The target was ribosomal-protein-serine acetyltransferase.

Target sequence: MFSRPLSHGARLAPLEVWHADELADHMDRAREHIRPWVGPTFVTDDVDGARATLTRYADRRARDAGGLFGIWRDDVLVGGVLFTTFDAAAGTCEVGCWTEPAAQGHGLVTRACTVLLDWALVTRGLHRAEWQCRADNERSAAVARRLGMTLEGVRREAWSFQGDRYDQQLWAVLAHEWRPGP

Starting minibinder sequence: SPPLVLLSLDYVDEQGLDVDDSDEILEEANAFVDAYRAANPGSDDDNEVIFDKFLVEYEARNQ

Predicted structure:
Amino acid sequence: MFSRPLSHGARLAPLEVWHADELADHMDRAREHIRPWVGPTFVTDDVDGARATLTRYADRRARDAGGLFGIWRDDVLVGGVLFTTFDAAAGTCEVGCWTEPAAQGHGLVTRACTVLLDWALVTRGLHRAEWQCRADNERSAAVARRLGMTLEGVRREAWSFQGDRYDQQLWAVLAHEWRPGP
Amino acid sequence: SPPLVLLSLDYVDEQGLDVDDSDEILEEANAFVDAYRAANPGSDDDNEVIFDKFLVEYEARNQ
């Protein structure tokens, strides 16, 4: 298994089913900070829940339908990036991310997402990559902008959290807009 | 050659800045590279070559 260096002692590597303990420990640190910003089934309470999530993404990767990648600092999981959808026949994918607060500020998510986008748009030849976030998630919108994405619209009241409704932004980048590494 | 985003973030790190301070550098580097490629359509210069040219001009303005 190969990893990609990111910066500040961090690396990007796949999250596999055997990382259930590491994901569970990470969720104990990150759960409350990420809960407003991610889908409810992604937030896990214990090792069994973490293993179920990892199994789901392993199955998706085997079908060329997604993938889950960890951001590791000194062998400790501090966040990650993922293809929430991946459809080679349609030529489209969607990228998402999360981090614990201690890993913020060094562009680790932006770097990790750049690796995924370069692979999806250049190596795999997809045409379009999407990004969705709550409209008030300023950090997530900043990542989309740094990745060179265009805000395509706002889905009014599309996100529900704890009885409240929030607007959702849709961002995208097209393959011909992407500035690849050779 | 790495994607331009990564070259820009490497520079930001080298300058001791955090990612929130990177937005202008990222935006200016993208604009510079776009202008360079438009002005030099026959060139096969990669991102690193063009980014180094951007940095020469960028740093000259800030000295």

Every structure and binding outcome described here was computed, and nothing was measured.

The first mutant, L9T, ranked far lower than the starting design. Leu9, in the binder's first helix, had rested against target Thr110 and Arg111, with a backbone hydrogen bond to the latter. With threonine there, the binder could not be placed reliably, which suggested that a short, polar side chain filled this spot poorly.

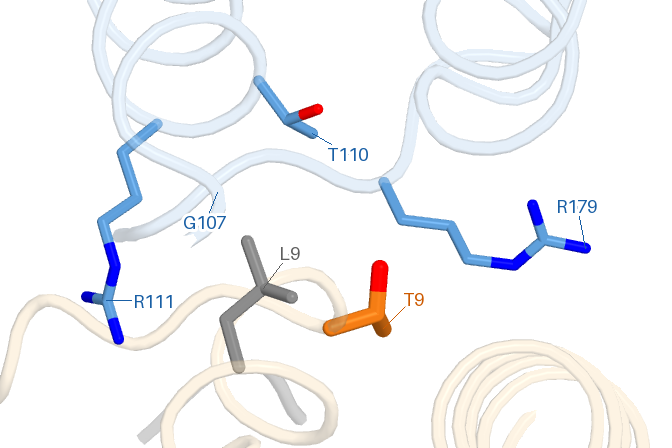
L9T laid onto the earlier pose near target Thr110 and Arg111, with the old side chain gray, the new one orange and target residues blue. The close-ups each come from a single predicted structure, whose polar contacts are dashed; the text follows the consensus of the predictions, so the two can differ.

P3L with V19Q reduced predicted binding. Binder Pro3 had touched target Thr114, while Val19, in the second helix, lay against target Gly105, Gly107 and Arg146. The mutant's position on the target was uncertain. A longer, polar glutamine may have fitted the glycine loop badly, but its effect could not be separated from that of Leu3.

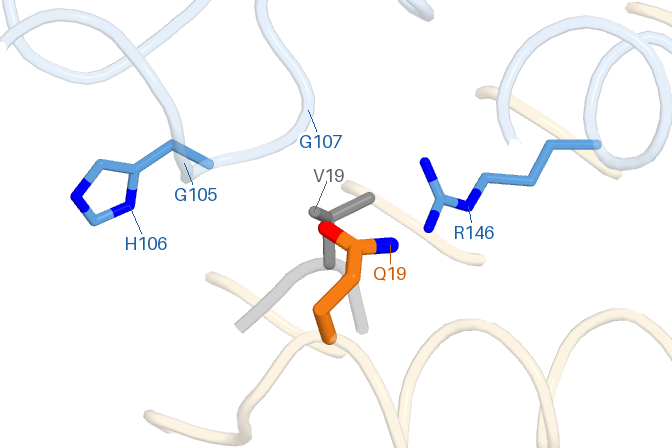
V19Q beside target Gly105, His106, Gly107 and Arg146.

Combining L9P and N30Q brought a large predicted loss, and the model found no dependable binding mode. Binder Asn30 had made no lasting target contact, so suspicion fell on position 9. Proline removed the leucine side chain that had met target Thr110 and Arg111, and it could also have distorted the helix.

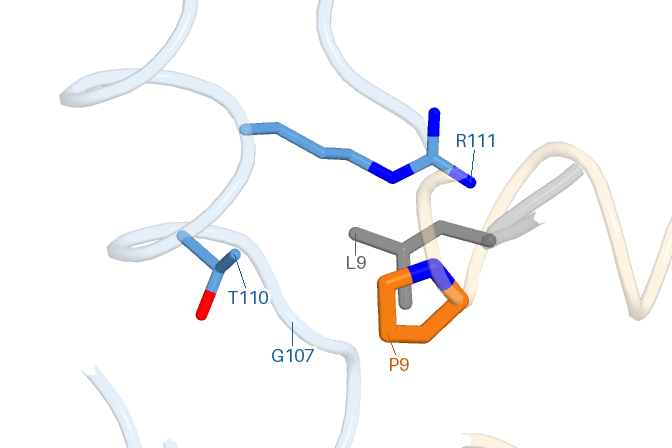
L9P overlaid on the earlier pose, with target Gly107, Thr110 and Arg111.

P3E ranked higher than the starting design and became the current lead. Binder position 3 traded its contact with target Thr114 for a salt bridge to Arg179, a plausible advantage on this arginine-rich surface. Contacts also appeared between binder Pro2 and target Trp178, and between binder Asp18 and target Gly105.

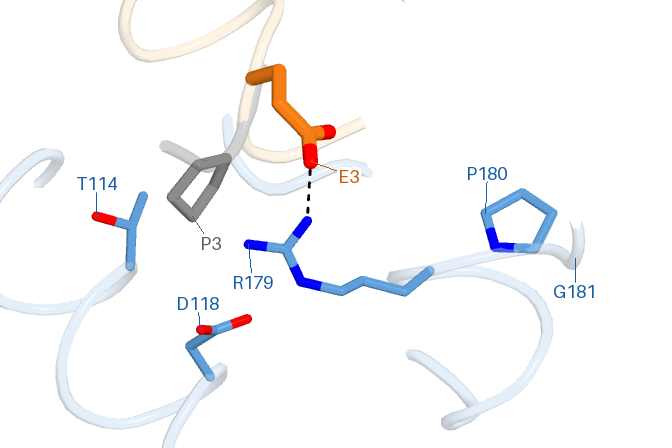
P3E with target Thr114, Asp118 and Arg179.

The mutant carrying L6E, D13E and V19I was far inferior to the current lead by the score. Binder Leu6 had leaned on target Arg111 and Thr114, and binder Asp13 had touched target His8 and paired with Arg111. Binder Val19 had shared a backbone hydrogen bond with target Gly105. No trustworthy arrangement emerged for the mutant. Putting a charge into the leucine's nonpolar contact was a likely cost, although either of the other edits could have contributed.

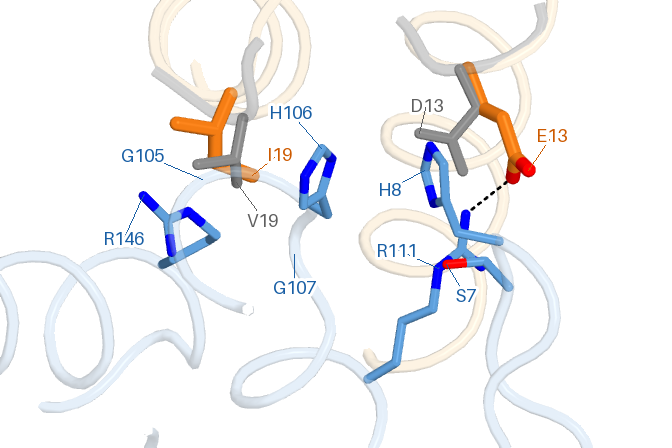
V19I and D13E among target His8, Gly105, Arg111 and Arg146.

Predicted binding improved with S8Y, D13A and V56A, and all three were carried forward. Binder positions 8 and 56 had no consistent target contact before or after. Ala13 gave up the salt bridge to target Arg111 and only grazed His8, and binder Asp18 lost its packing against target Gly105. Meanwhile, binder Asp20 gained a salt bridge to target Arg139. The Asp13 bridge was evidently dispensable here, but no single edit could be credited.

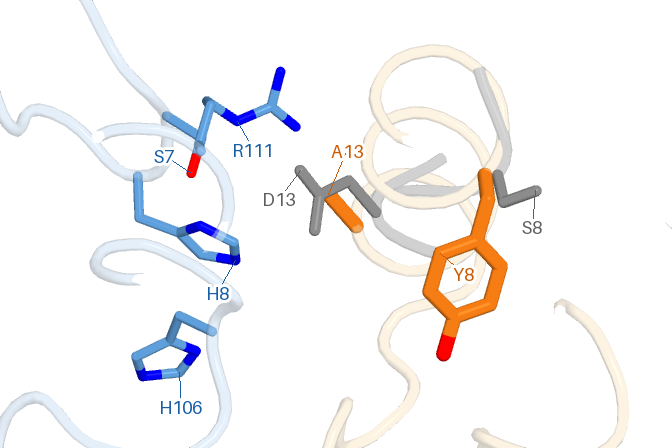
D13A and S8Y, shown with target Ser7, His8, His106 and Arg111.

Together, P2Y, V19Q and D20Q ranked far lower, leaving the binder's placement in doubt. In the current lead, Pro2 sat against target Trp178 and Arg179, Val19 lined the target loop from Gly105 to Gly107, and Asp20 bridged target Arg139 and Arg146. Neutral glutamine could not preserve those salt bridges, and the larger side chains at positions 2 and 19 may have added to the damage.

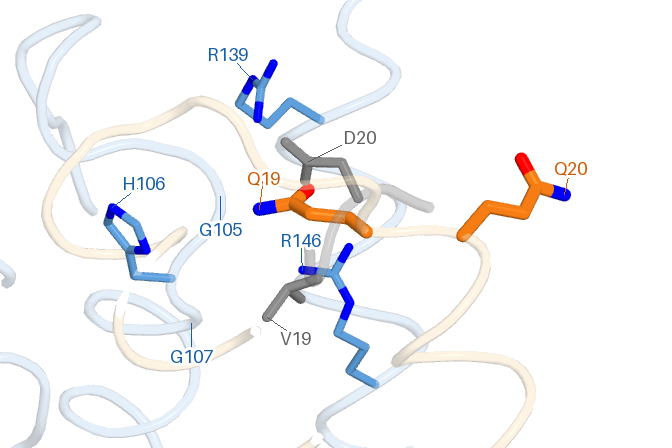
V19Q and D20Q superposed on the earlier pose, near target Gly105, Arg139 and Arg146.

P2E alone caused a large predicted loss, with no reliable model of the complex. The compact, nonpolar ring of binder Pro2 probably suited target Trp178 better than a flexible carboxylate did, even with Arg179 nearby. Proline may also have helped shape the start of the helix. The benefit of an acid at position 3 did not extend to its neighbor.

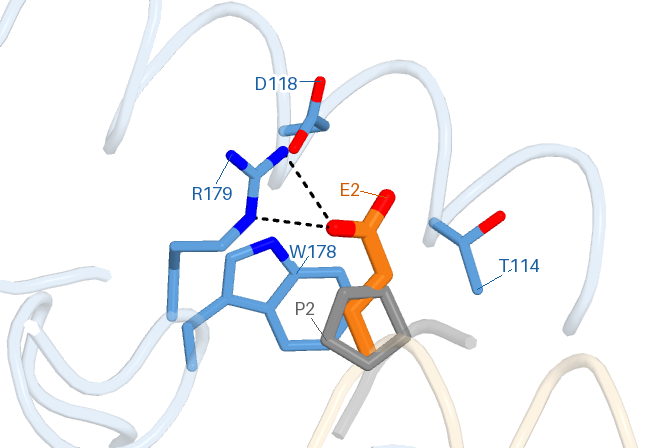
P2E next to target Thr114, Asp118, Trp178 and Arg179.

Pairing P2L with L9S sharply reduced predicted binding, and the mutant could not be positioned with confidence. Leucine kept binder position 2 nonpolar but lacked the ring that had met target Trp178 and Arg179. Serine removed most of the side chain that had covered target Thr110 and Arg111. Given the L9T result, the serine might have been enough to explain the loss.

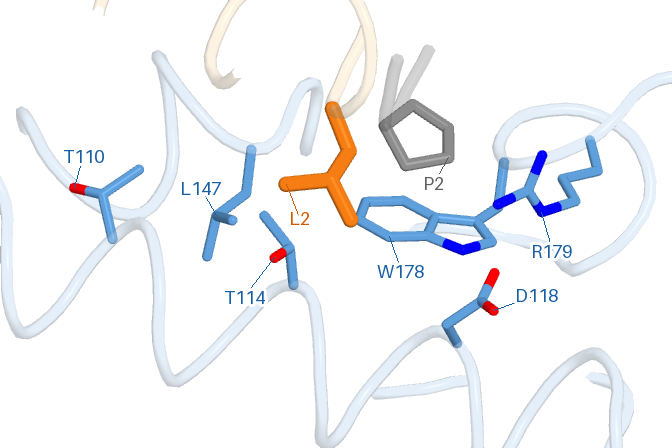
P2L laid onto the earlier pose, with target Thr114, Trp178 and Arg179.

L4M left predicted binding essentially unchanged and was not kept. Neither leucine nor methionine at this first-helix position engaged the target consistently. Binder Asp23 picked up a packing contact with target Arg146, without evident benefit.

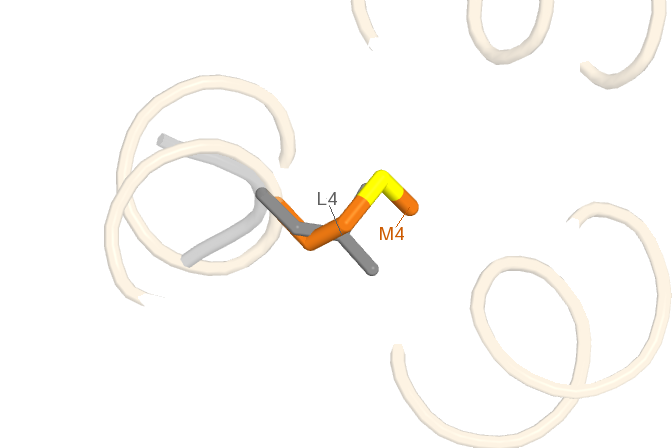
L4M, with no target residue near enough to draw.

The L6I, D10E and D23N mutant ranked far below the current lead. Binder position 6 shifted its contact from target Thr114 to Arg111, and Glu10 kept the salt bridge that Asp10 had made to that arginine. Binder Asn23 offered target Arg146 only a hydrogen bond where aspartate had formed a salt bridge. Losing that charge pair was a plausible cause, though the altered packing or the longer acid could also have mattered.

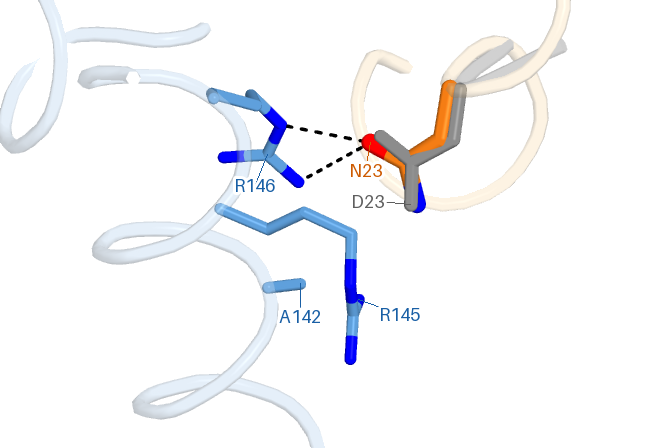
D23N beside target Ala142, Arg145 and Arg146.

E3D with L26Y yielded a predicted gain, making this mutant the current lead. The shorter acid at binder position 3 still reached target Arg179. Tyr26, in the binder's second helix, retained the leucine's contact with target Arg146 and added a hydrogen bond to its backbone, which a leucine side chain cannot make. Binder Val5 also came against Arg146. Fuller engagement of that arginine may have explained the gain, but neither edit was tested alone.

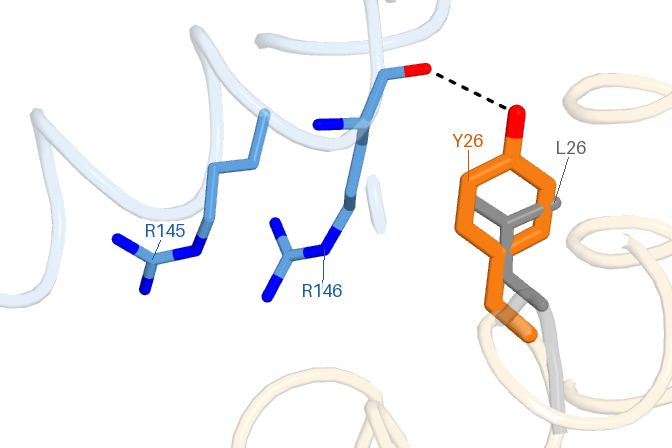
L26Y alongside target Arg145 and Arg146.

V49T ranked about level with the current lead and was set aside. This position in the binder's third helix made no sustained target contact with either side chain, consistent with the neutral result.

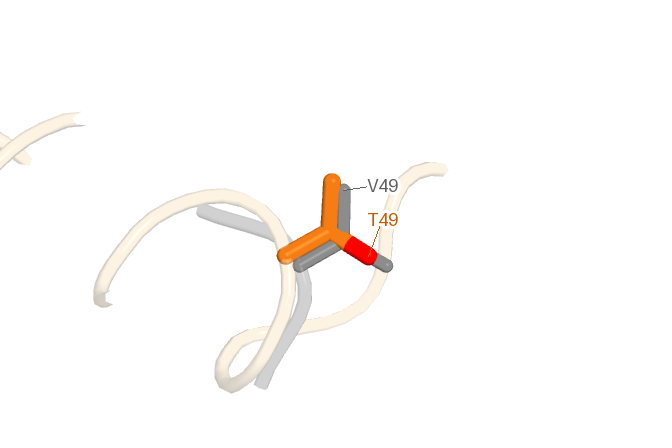
V49T, with no target residue within drawing distance.

E24G was superior by the score and was carried forward. Position 24, in the binder's second helix, had no stable target contact as either glutamate or glycine. Neighboring Asp23 added packing against target Arg146, while binder Val19 lost its contact with target Gly107. These shifts did not clearly explain the gain, particularly as glycine usually destabilizes helices.

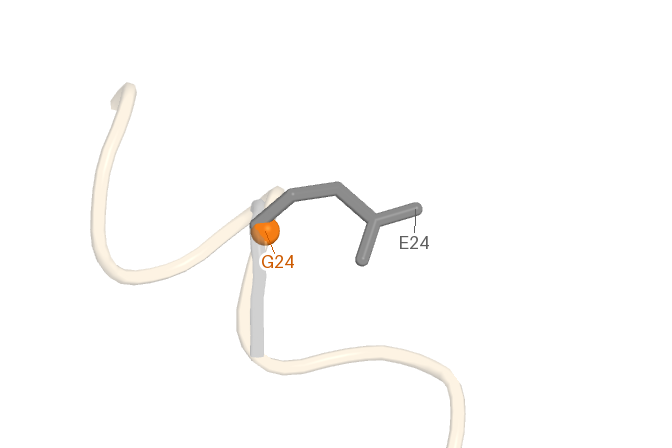
E24G, with no target residue close enough to appear.

With D23T, predicted binding was greatly reduced. Binder Asp23 had both lain against target Arg146 and formed a salt bridge with it, whereas threonine scarcely reached it. Binder Asp20 lost its own bridge to Arg146 as well. In line with the earlier mutant containing D23N, this single edit suggested that a negative charge at position 23 helped hold the second helix against the arginine.

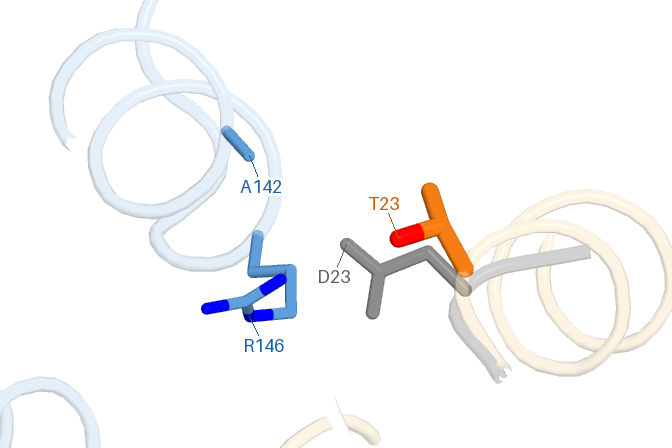
D23T near target Ala142 and Arg146.

The combination of P2F, D18N and D20T ranked far lower and gave no well-defined complex. It replaced the binder proline at target Trp178 with a bulky aromatic residue and removed the acid that bridged target Arg139 and Arg146. Asp18, in a binder loop, had only brushed target Gly105, so the other two edits seemed the likelier causes.

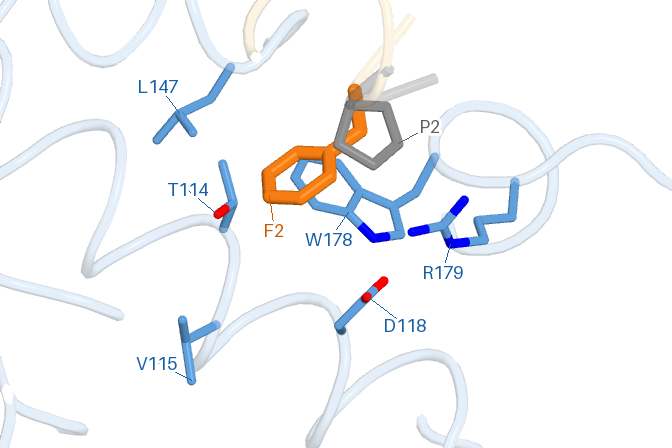
P2F overlaid on the earlier pose, among target Thr114, Asp118, Trp178 and Arg179.

The best design overall was the E24G mutant, which ranked far higher than the start and had a confidently predicted interface. Relative to the starting binder, it carried P3D, S8Y, D13A, E24G, L26Y and V56A.

Final sequence: SPDLVLLYLDYVAEQGLDVDDSDGIYEEANAFVDAYRAANPGSDDDNEVIFDKFLAEYEARNQ

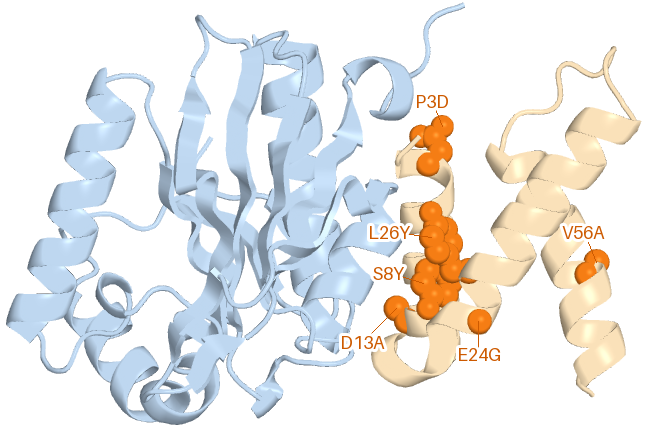
The final complex, with the target pale blue, the binder pale orange and side chains that differ from the start as orange spheres.

The predictions favored a binder whose first two helices met the target's arginines with well-placed acids: aspartate or glutamate at position 3 for Arg179, Asp10 for Arg111, Asp20 for Arg139 and Arg146, and Asp23 for Arg146. They also favored nonpolar binder residues among those charges, with Pro2 at target Trp178, Leu6 at Thr114, Leu9 at Thr110 and Arg111, and Val19 along the Gly105 loop. Target Arg146 was a hub, further engaged by binder Val5, Val19 and a tyrosine at position 26 that could both pack and hydrogen bond. The evidence was firmest for binder positions 2, 3, 9 and 23, where single edits isolated the effect.

The predictions argued against replacing Pro2, putting a small polar residue or proline in place of Leu9, or removing the charge of Asp23. Every mutant that altered Leu6, Val19 or Asp20 also ranked lower, though each carried other edits. Binder positions 4, 8, 24, 49 and 56, which lacked persistent target contacts, tolerated the substitutions tried, as did position 13.